Designing a nanobody against a Spirosoma DUF2442 domain-containing protein

Target sequence: MTSKHSFSLYFLAKLCKVLYANFLGDYRIDIHFSDGKQRIVDFEDAFSKLQGYYAQYRLPALFQKFTIDNGNLVWGEDWEIIYPTWDLYEGETG

Starting nanobody: DVQLVESGGGSVQAGGSLRLSCAASGKTFDIFFMGWFRQAPGKEREGVAAGLVLTGDLYYADSVKGRFTVSLDNAENTVYLQMNSLKPEDTALYYCAASTDGGAIRLRNREDYYWGQGTQVTVSS

Predicted structure:
């Protein structure tokens, strides 16, 4: 699908990682990348689409319990939701 | 669409090693996540180790870090789990899982995973 963008995203994922991220309330997270870029990403639309077992992450208490692992944002002890650095860098939530 | 077949389980003494394999077949081009989960009797299924196919990023449960290594062979559509320094607490039915979410790997719906039938790992004292 996005093969020319896939190379750029792969390269970016190798060189740039989420360093830290701050929950801002609602479904917004302030994300700071290793290259100094900062982006506020709004996850409301993406998380509104979660179904079944994953719908629990729409609850504010669970939404804010994300972690950073491999420079990606991760929800859940079993990595139920992973947002890769390259999507976050472009502000892509799906 | 995708079938997963695990192998390599068995019985070993504590401190021993085992290597699990999971081969994927069918429409494997769309696989973006492969990994290992386990379930001991009376416990909930838990993640053990996994990888993102595109980037090779690897994830491990804290209880297995330093002892287990997950690796992906994209040419063979196979994920491996090398288990070293095994403990009785590692005794469980080990399942291979794969996700075929065709977009960026952002959300994984557990109900949409393909699962293997499991391979038993038993570690005696």
């Amino acid at each position: 699908m996005t093969s020319k963008h896939s190379f750029s995203l792969y390269f970016l994922a190798k060189l740039c990682k989420v360093l830290y991220a701050n929950f801002l309330g609602d479904y917004r997270i302030d994300i700071h990348f290793s290259d100094g870029k900062q982006r506020i990403v709004d996850f409301e639309d993406a998380f509104s689409k979660l179904q079944g077992y994953y719908a629990q992450y729409r609850l504010p208490a669970l939404f804010q319990k994300f972690t950073i692992d491999n420079g990606n944002l991760v929800w859940g002890e079993d990595w139920e939701i992973i947002y890769p650095t390259w999507d976050l860098y472009e502000g892509e939530t799906g | 669409d995708v079938q997963l077949v695990e192998s390599g389980g068995g019985s070993v003494q504590a401190g021993g090693s085992l290597r699990l394999s999971c081969a994927a077949s069918g429409k494997t081009f769309d696989i973006f996540f492969m990994g290992w989960f386990r379930q001991a009797p009376g416990k909930e299924r838990e993640g053990v180790a996994a990888g993102l196919v595109l980037t090779g990023d690897l994830y491990y449960a804290d209880s297995v870090k330093g002892r287990f290594t997950v690796s992906l062979d994209n040419a063979e559509n196979t994920v491996y789990l090398q288990m070293n320094s095994l403990k009785p607490e590692d005794t469980a039915l080990y399942y291979c899982a794969a996700s075929t979410d065709g977009g960026a790997i952002r959300l994984r719906n557990r109900e949409d995973y393909y699962w293997g039938q499991g391979t038993q790992v038993t570690v005696s004292s």

At the starting site, the nanobody's CDR2 loop meets a hydrophobic surface formed by target Ala13, Trp79, Ile82 and Trp86, and hydrogen bonds to target Asn70 and Asn72. Its CDR3 loop reaches target Tyr54. All structures and binding outcomes here are computed, not measured. Each design makes substitutions in the current lead, the best nanobody so far. Residues are numbered sequentially along each chain, not by an antibody scheme.

Does the Phe29Ser design hold on to the target more tightly than the starting nanobody?

Prediction: Seemingly not; its grip stays similar. Neither the aromatic ring nor the small hydroxyl side chain makes a lasting target contact from this CDR1 position, which may explain the tolerance. The starting nanobody remains the current lead.

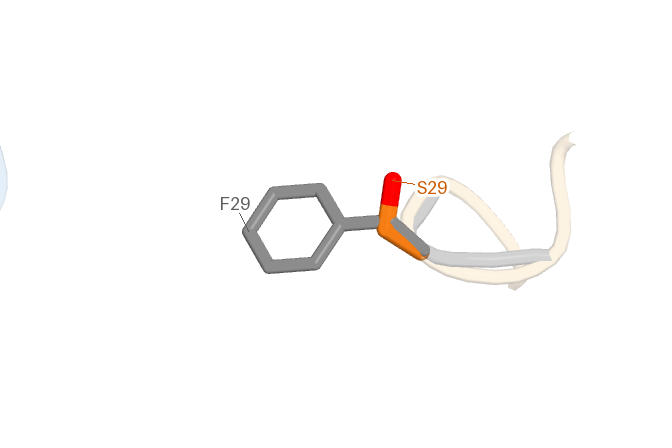
Phe29Ser is shown with the old side chain gray and the new one orange; target residues, blue in close-ups, are too distant to appear. Each close-up shows one of several predicted models, with close polar atoms joined by dashes; the discussion ignores those that don't recur across predictions.

Does Tyr59Arg outperform the current lead at binding?

Prediction: No, it underperforms by a wide margin. In CDR2, Tyr59 rests against target Asp69, Asn70, Trp79 and Ile82 and hydrogen bonds to Asn72. The arginine design cannot be placed reliably, perhaps because a flexible, charged chain cannot reproduce the ring's fit.

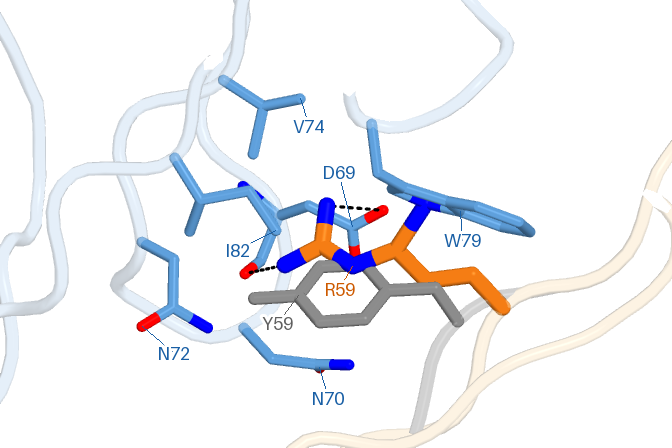
Tyr59Arg is shown with target Asp69, Asn70, Asn72, Val74, Trp79 and Ile82.

What's the likely effect of Ile105Leu + Leu107Asp + Arg110Thr?

Prediction: Likely a large loss in binding. In CDR3, Ile105 grazes target Ile82, Tyr83, Pro84 and Asp87, Leu107 brushes target Ile81, and Arg110 has no stable partner. The new binding geometry is uncertain. A carboxylate near hydrophobic target residues could be costly, but the substitutions are not tested separately.

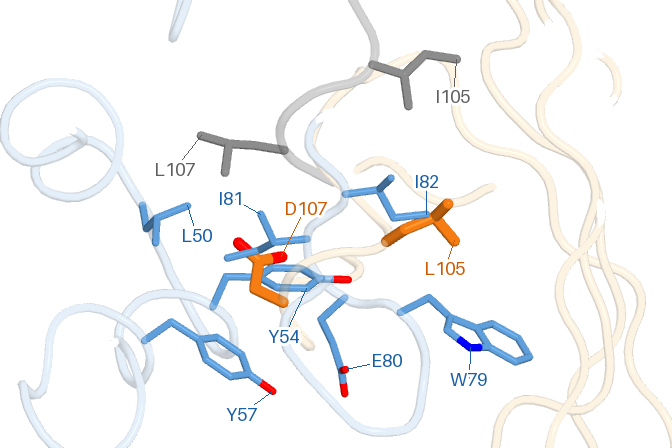
Ile105Leu and Leu107Asp are shown with target residues including Tyr54, Trp79, Glu80, Ile81 and Ile82.

How is Thr55Tyr + Tyr59Trp + Arg108His expected to bind relative to the current lead?

Prediction: Likely severely impaired. In the lead, binder Thr55 lies against target Ala13 and Trp86, binder Tyr59 combines packing with a hydrogen bond, and the backbone of binder Arg108 bonds to target Tyr54. No dependable complex emerges after the change. Larger rings may crowd CDR2, though no single substitution can be blamed.

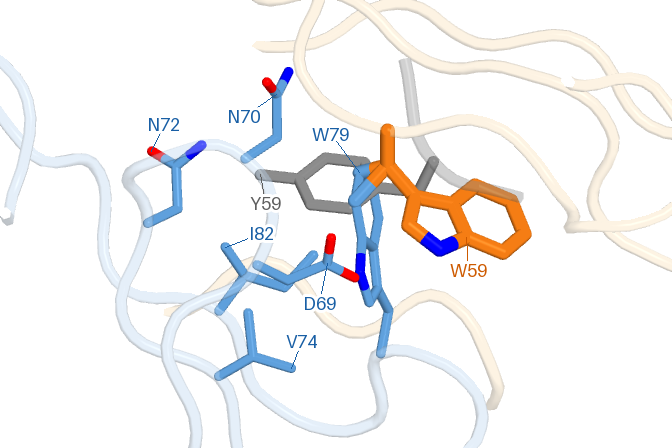
Tyr59Trp is shown with target Asp69, Asn70, Asn72, Val74, Trp79 and Ile82.

Is Asn109Trp enhancing, neutral or detrimental for affinity?

Prediction: Detrimental. Asn109 in CDR3 sits against target Tyr54. Tryptophan might in principle stack on that ring, but the model finds no convincing arrangement, suggesting that its rigid bulk is hard to accommodate.

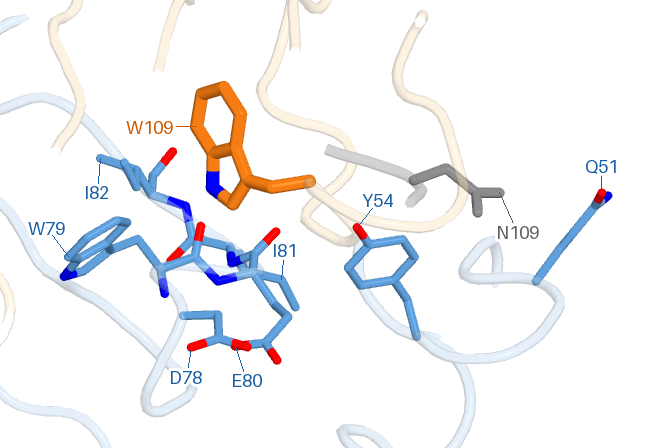
Asn109Trp is shown with target residues including Gln51, Tyr54, Trp79 and Glu80.

Does Leu58Gly give a tighter hold on the target?

Prediction: Seemingly not; the grip loosens. Leu58 in CDR2 hydrogen bonds to target Asn70 through its backbone. Glycine keeps those backbone atoms, yet the design's placement becomes uncertain, so added flexibility may unsettle this segment.

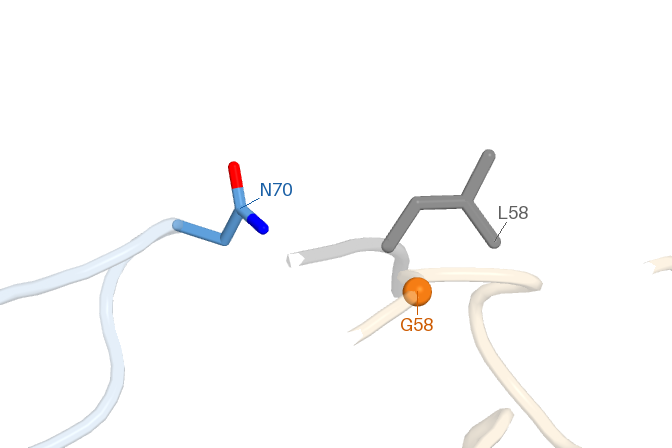
Leu58Gly is shown with target Asn70.

Does Leu52Thr bind better than the current lead?

Prediction: No, it underperforms. Leu52 in CDR2 makes a hydrophobic contact with target Ile82. The shorter, more polar threonine probably covers that surface less well, although its contacts cannot be assigned with confidence.

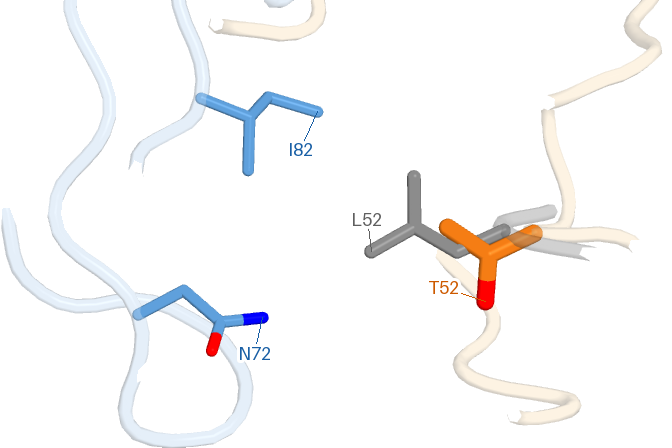
Leu52Thr is shown with target Asn72 and Ile82.

What is Asp57Phe likely to do?

Prediction: Likely weaken binding. Asp57 in CDR2 leans on target Asn70 and hydrogen bonds to Asn72. Phenylalanine has no side-chain group to replace that bond, a plausible reason why this design finds no clear position on the target.

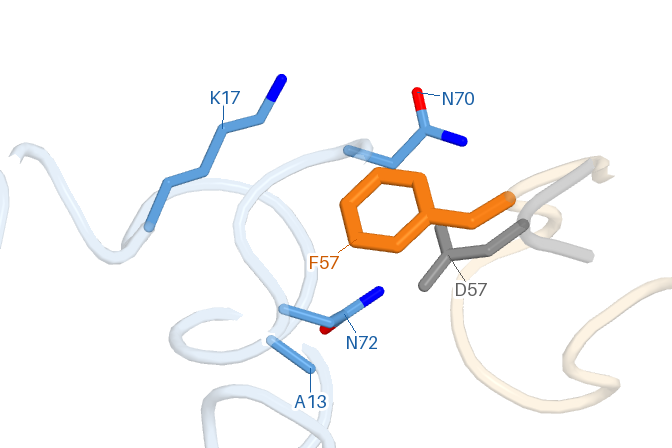
Asp57Phe is shown with target Ala13, Lys17, Asn70 and Asn72.

What binding outcome is expected for Asp57Tyr?

Prediction: Likely impaired relative to the current lead. Again the complex is poorly defined. Tyrosine can hydrogen bond, but its hydroxyl lies much farther out than aspartate's carboxylate, so it may be unable to serve target Asn72.

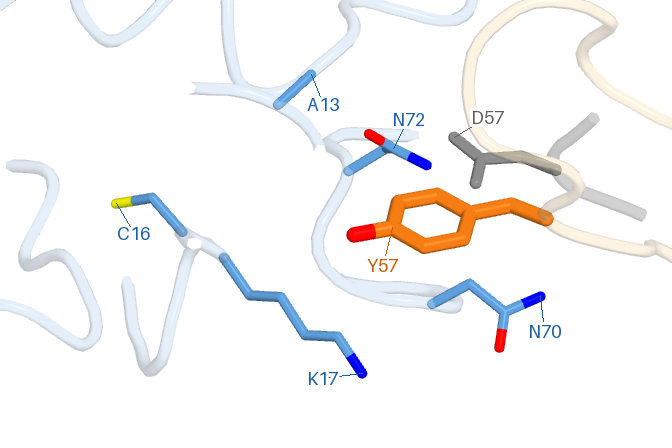
Asp57Tyr is shown with target Ala13, Cys16, Lys17, Asn70 and Asn72.

Is the effect of Leu107Ile + Asn109Arg + Arg110Glu on affinity enhancing, neutral or detrimental?

Prediction: Neutral. Where binder Leu107 only skims target Ile81, Ile107 nestles against target Trp79 and Glu80, and its backbone hydrogen bonds to target Tyr54 and the Glu80 backbone. Binder Arg109 loses asparagine's contact with Tyr54, and position 110 still has no steady partner.

Elsewhere, binder Asp57 gains a salt bridge to target Lys17, binder Tyr59 reaches target Val74, and the backbone of binder Tyr60 bonds to target Trp79. The loss at 109 may offset these additions, but contacts alone do not explain the tie. The lead is unchanged.

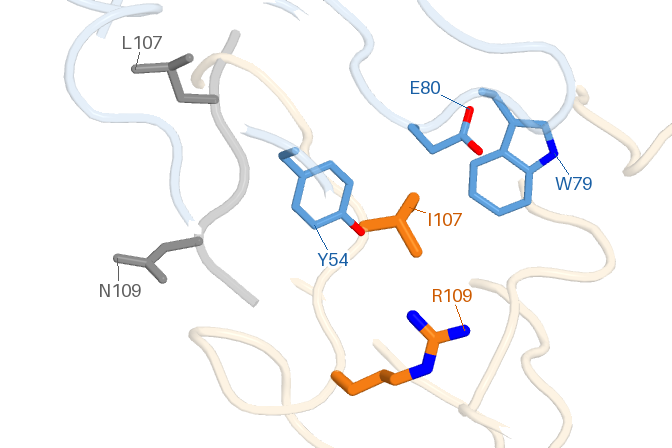
Leu107Ile and Asn109Arg are shown with target Tyr54, Trp79 and Glu80.

Does Asp57His + Arg106Lys + Arg108Trp grip the target more tightly?

Prediction: Seemingly not; its grip loosens greatly. The substitutions alter binder Asp57, the partner of target Asn72, and two CDR3 arginines: Arg106 lightly touches target Ile81, and Arg108 bonds through its backbone to target Tyr54. With no trustworthy new structure, lost charges and added bulk both remain possible causes.

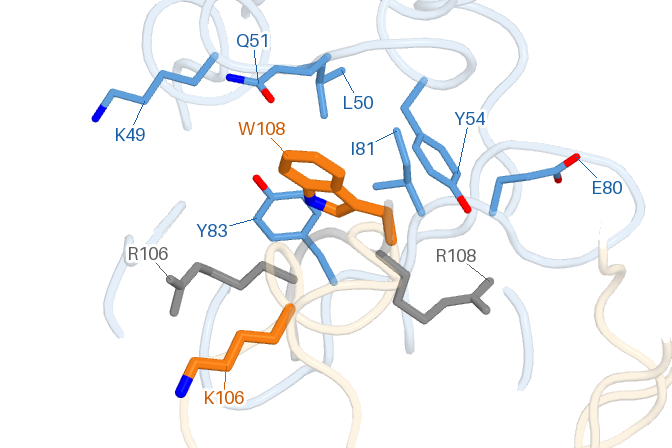
Arg106Lys and Arg108Trp are shown with target residues including Leu50, Tyr54, Glu80 and Ile81.

Does Ala104Pro + Leu107Ile + Arg110Glu outperform the current lead?

Prediction: Yes, it outperforms and becomes the current lead. The nanobody shifts on the target. In CDR3, Ala104 has no lasting contact, whereas Pro104 lies against target Tyr83 and Gly94. Binder Ile107 again meets target Trp79 and Glu80, with backbone hydrogen bonds to Tyr54 and Glu80, while binder Glu110 has no regular partner. Binder Leu52 now reaches target Trp86, and the links from binder Asp57 to target Lys17 and binder Tyr60 to target Trp79 reappear.

Proline may help by supplying a nonpolar ring and stiffening the loop. However, this design also differs from the earlier one with Ile107 and Glu110 by keeping Asn109, so proline cannot take sole credit. All three substitutions carry forward.

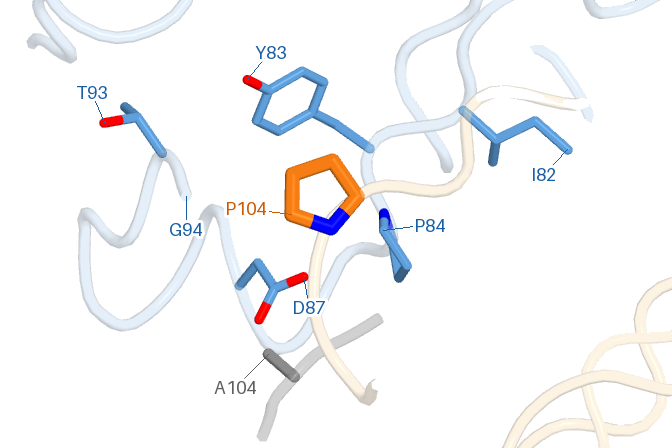
Ala104Pro is shown with target Ile82, Tyr83, Pro84, Asp87, Thr93 and Gly94.

What's the likely effect of Asp57Asn + Pro104Asp + Arg108Asn?

Prediction: Likely a steep loss in binding. In the current lead, binder Arg108 lies along target Tyr53, Tyr54 and Glu80 and forms a salt bridge with Glu80. The substitutions remove the charges needed for that bridge and the one to target Lys17, along with the proline ring beside target Tyr83. Any of these could matter, and the resulting complex is unresolved.

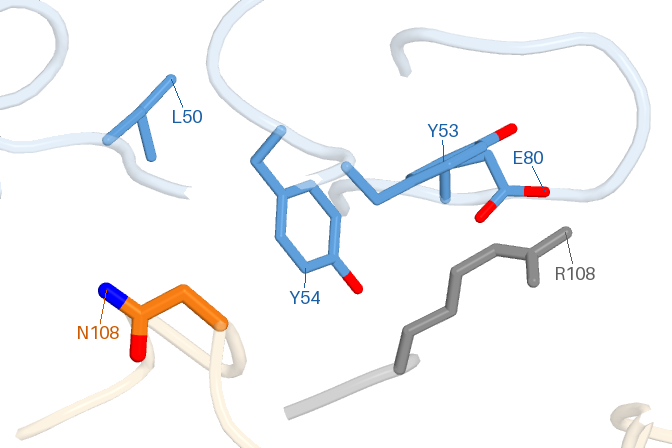
Arg108Asn is shown with target Leu50, Tyr53, Tyr54 and Glu80.

How is Val53Thr expected to bind relative to the current lead?

Prediction: Likely much improved, and it becomes the current lead. Neither valine nor threonine at this CDR2 position touches the target consistently, so contacts do not explain the gain. Exchanging a methyl group for a hydroxyl might favor a useful loop shape between binder Leu52 and Leu54, but that is conjecture.

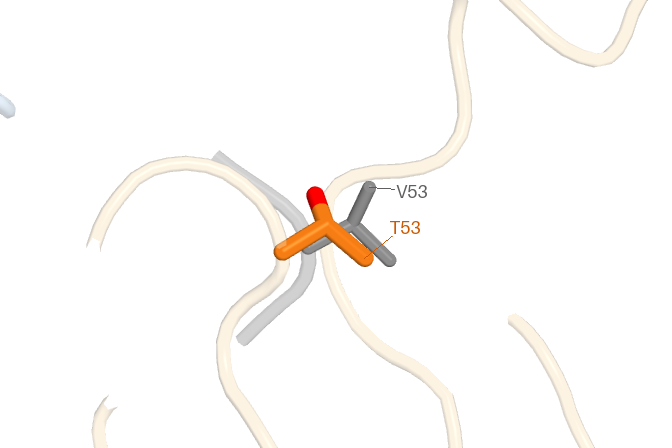
Val53Thr is shown with no target residue near enough to draw.

Is Asp30Ser + Gly102Ser + Arg106Leu enhancing, neutral or detrimental for affinity?

Prediction: Strongly detrimental. Asp30 in CDR1 has no stable target contact. In CDR3, the Gly102 backbone hydrogen bonds to target Trp86, and Arg106 rests on target Tyr54 and Ile81. Serine might disturb a turn that needs glycine, or leucine might lack arginine's reach, but the new model is too uncertain to tell.

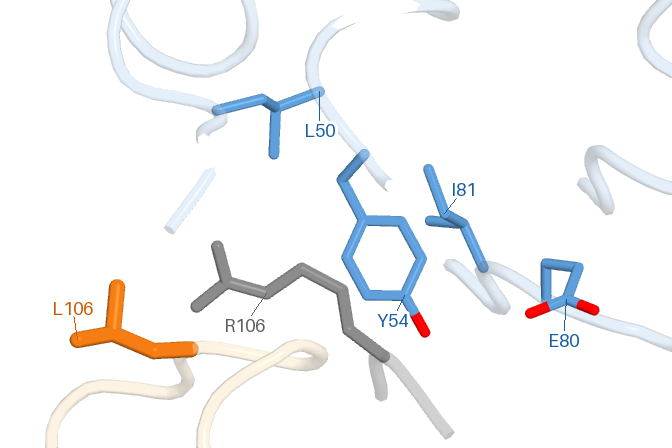
Arg106Leu is shown with target Leu50, Tyr54, Glu80 and Ile81.

Does the Tyr59His design hold on more tightly?

Prediction: Seemingly not; its grip loosens sharply. Binder Tyr59 now contacts target Asp69, Asn70, Val74, Trp79 and Ile82, and hydrogen bonds to Asn72 and the Asp69 backbone. Histidine yields no credible placement. Although aromatic and polar, it is probably too short to span the same partners.

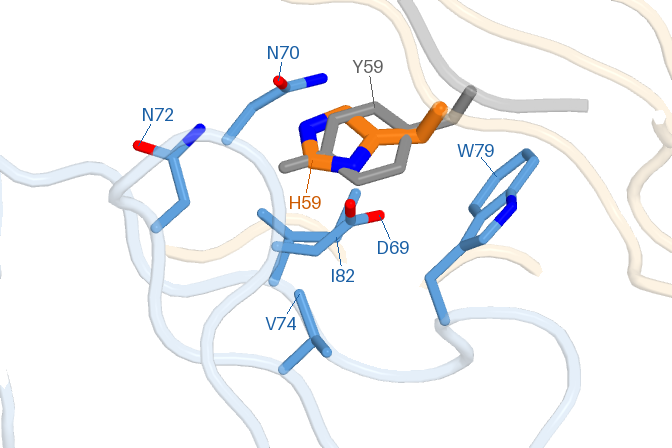
Tyr59His is shown with target Asp69, Asn70, Asn72, Val74, Trp79 and Ile82.

Does Asp30Leu + Asp57Asn + Thr100Ile outperform the current lead at binding?

Prediction: No, it underperforms badly. Of these binder residues, only Asp57 engages the target steadily. Asparagine can still hydrogen bond but cannot form the salt bridge to target Lys17, making it a reasonable suspect. The new contacts are unclear, however, and indirect effects from positions 30 and 100 remain possible.

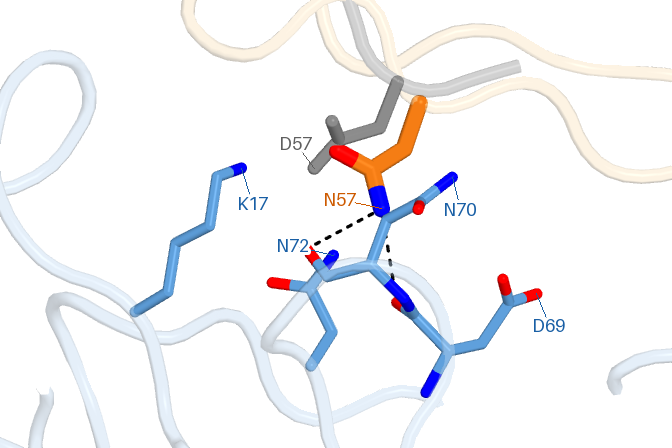
Asp57Asn is shown with target Lys17, Asp69, Asn70 and Asn72.

The best design overall is Val53Thr + Ala104Pro + Leu107Ile + Arg110Glu. It is predicted to bind far better than the starting nanobody, with moderate confidence in its modelled interface.

Final sequence: DVQLVESGGGSVQAGGSLRLSCAASGKTFDIFFMGWFRQAPGKEREGVAAGLTLTGDLYYADSVKGRFTVSLDNAENTVYLQMNSLKPEDTALYYCAASTDGGPIRIRNEEDYYWGQGTQVTVSS

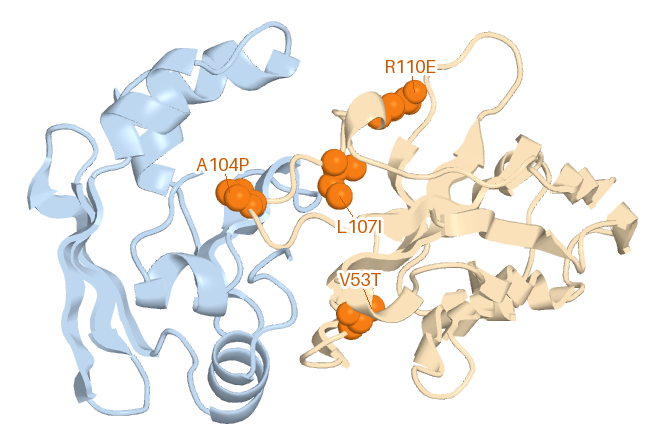
The final complex has the target in pale blue, the binder in pale orange, and side chains that differ from the start as orange spheres.

The predictions favor a binder that engages this target through both CDR2 and CDR3. In CDR2, they favor tyrosine at 59, combining ring packing with hydrogen bonding, and a short acidic side chain at 57, facing target Lys17 and Asn72. Binder Leu52, Leu54 and Thr55 cover the hydrophobic surface around target Trp86. Threonine is preferred to valine at 53, the only gain traced to a single substitution, despite its lack of steady contact.

In CDR3, the favored combination places proline at 104 against target Tyr83 and hydrophobic isoleucine at 107 against Trp79, while the backbones of binder residues 105 and 107 pair with those of target Ile82 and Glu80. Long arginines at 106 and 108 lie against target Tyr54, the latter also meeting Glu80's negative charge. Binder Glu110 accompanies this set without a demonstrated role of its own.

The predictions argue against arginine or histidine at binder position 59, large aromatics at 57, glycine at 58, threonine at 52 and tryptophan at 109. Designs that remove the charge at 106 or 108, replace Gly102, or put aspartate at 104 or 107 also fare poorly, though that evidence comes only from combined substitutions.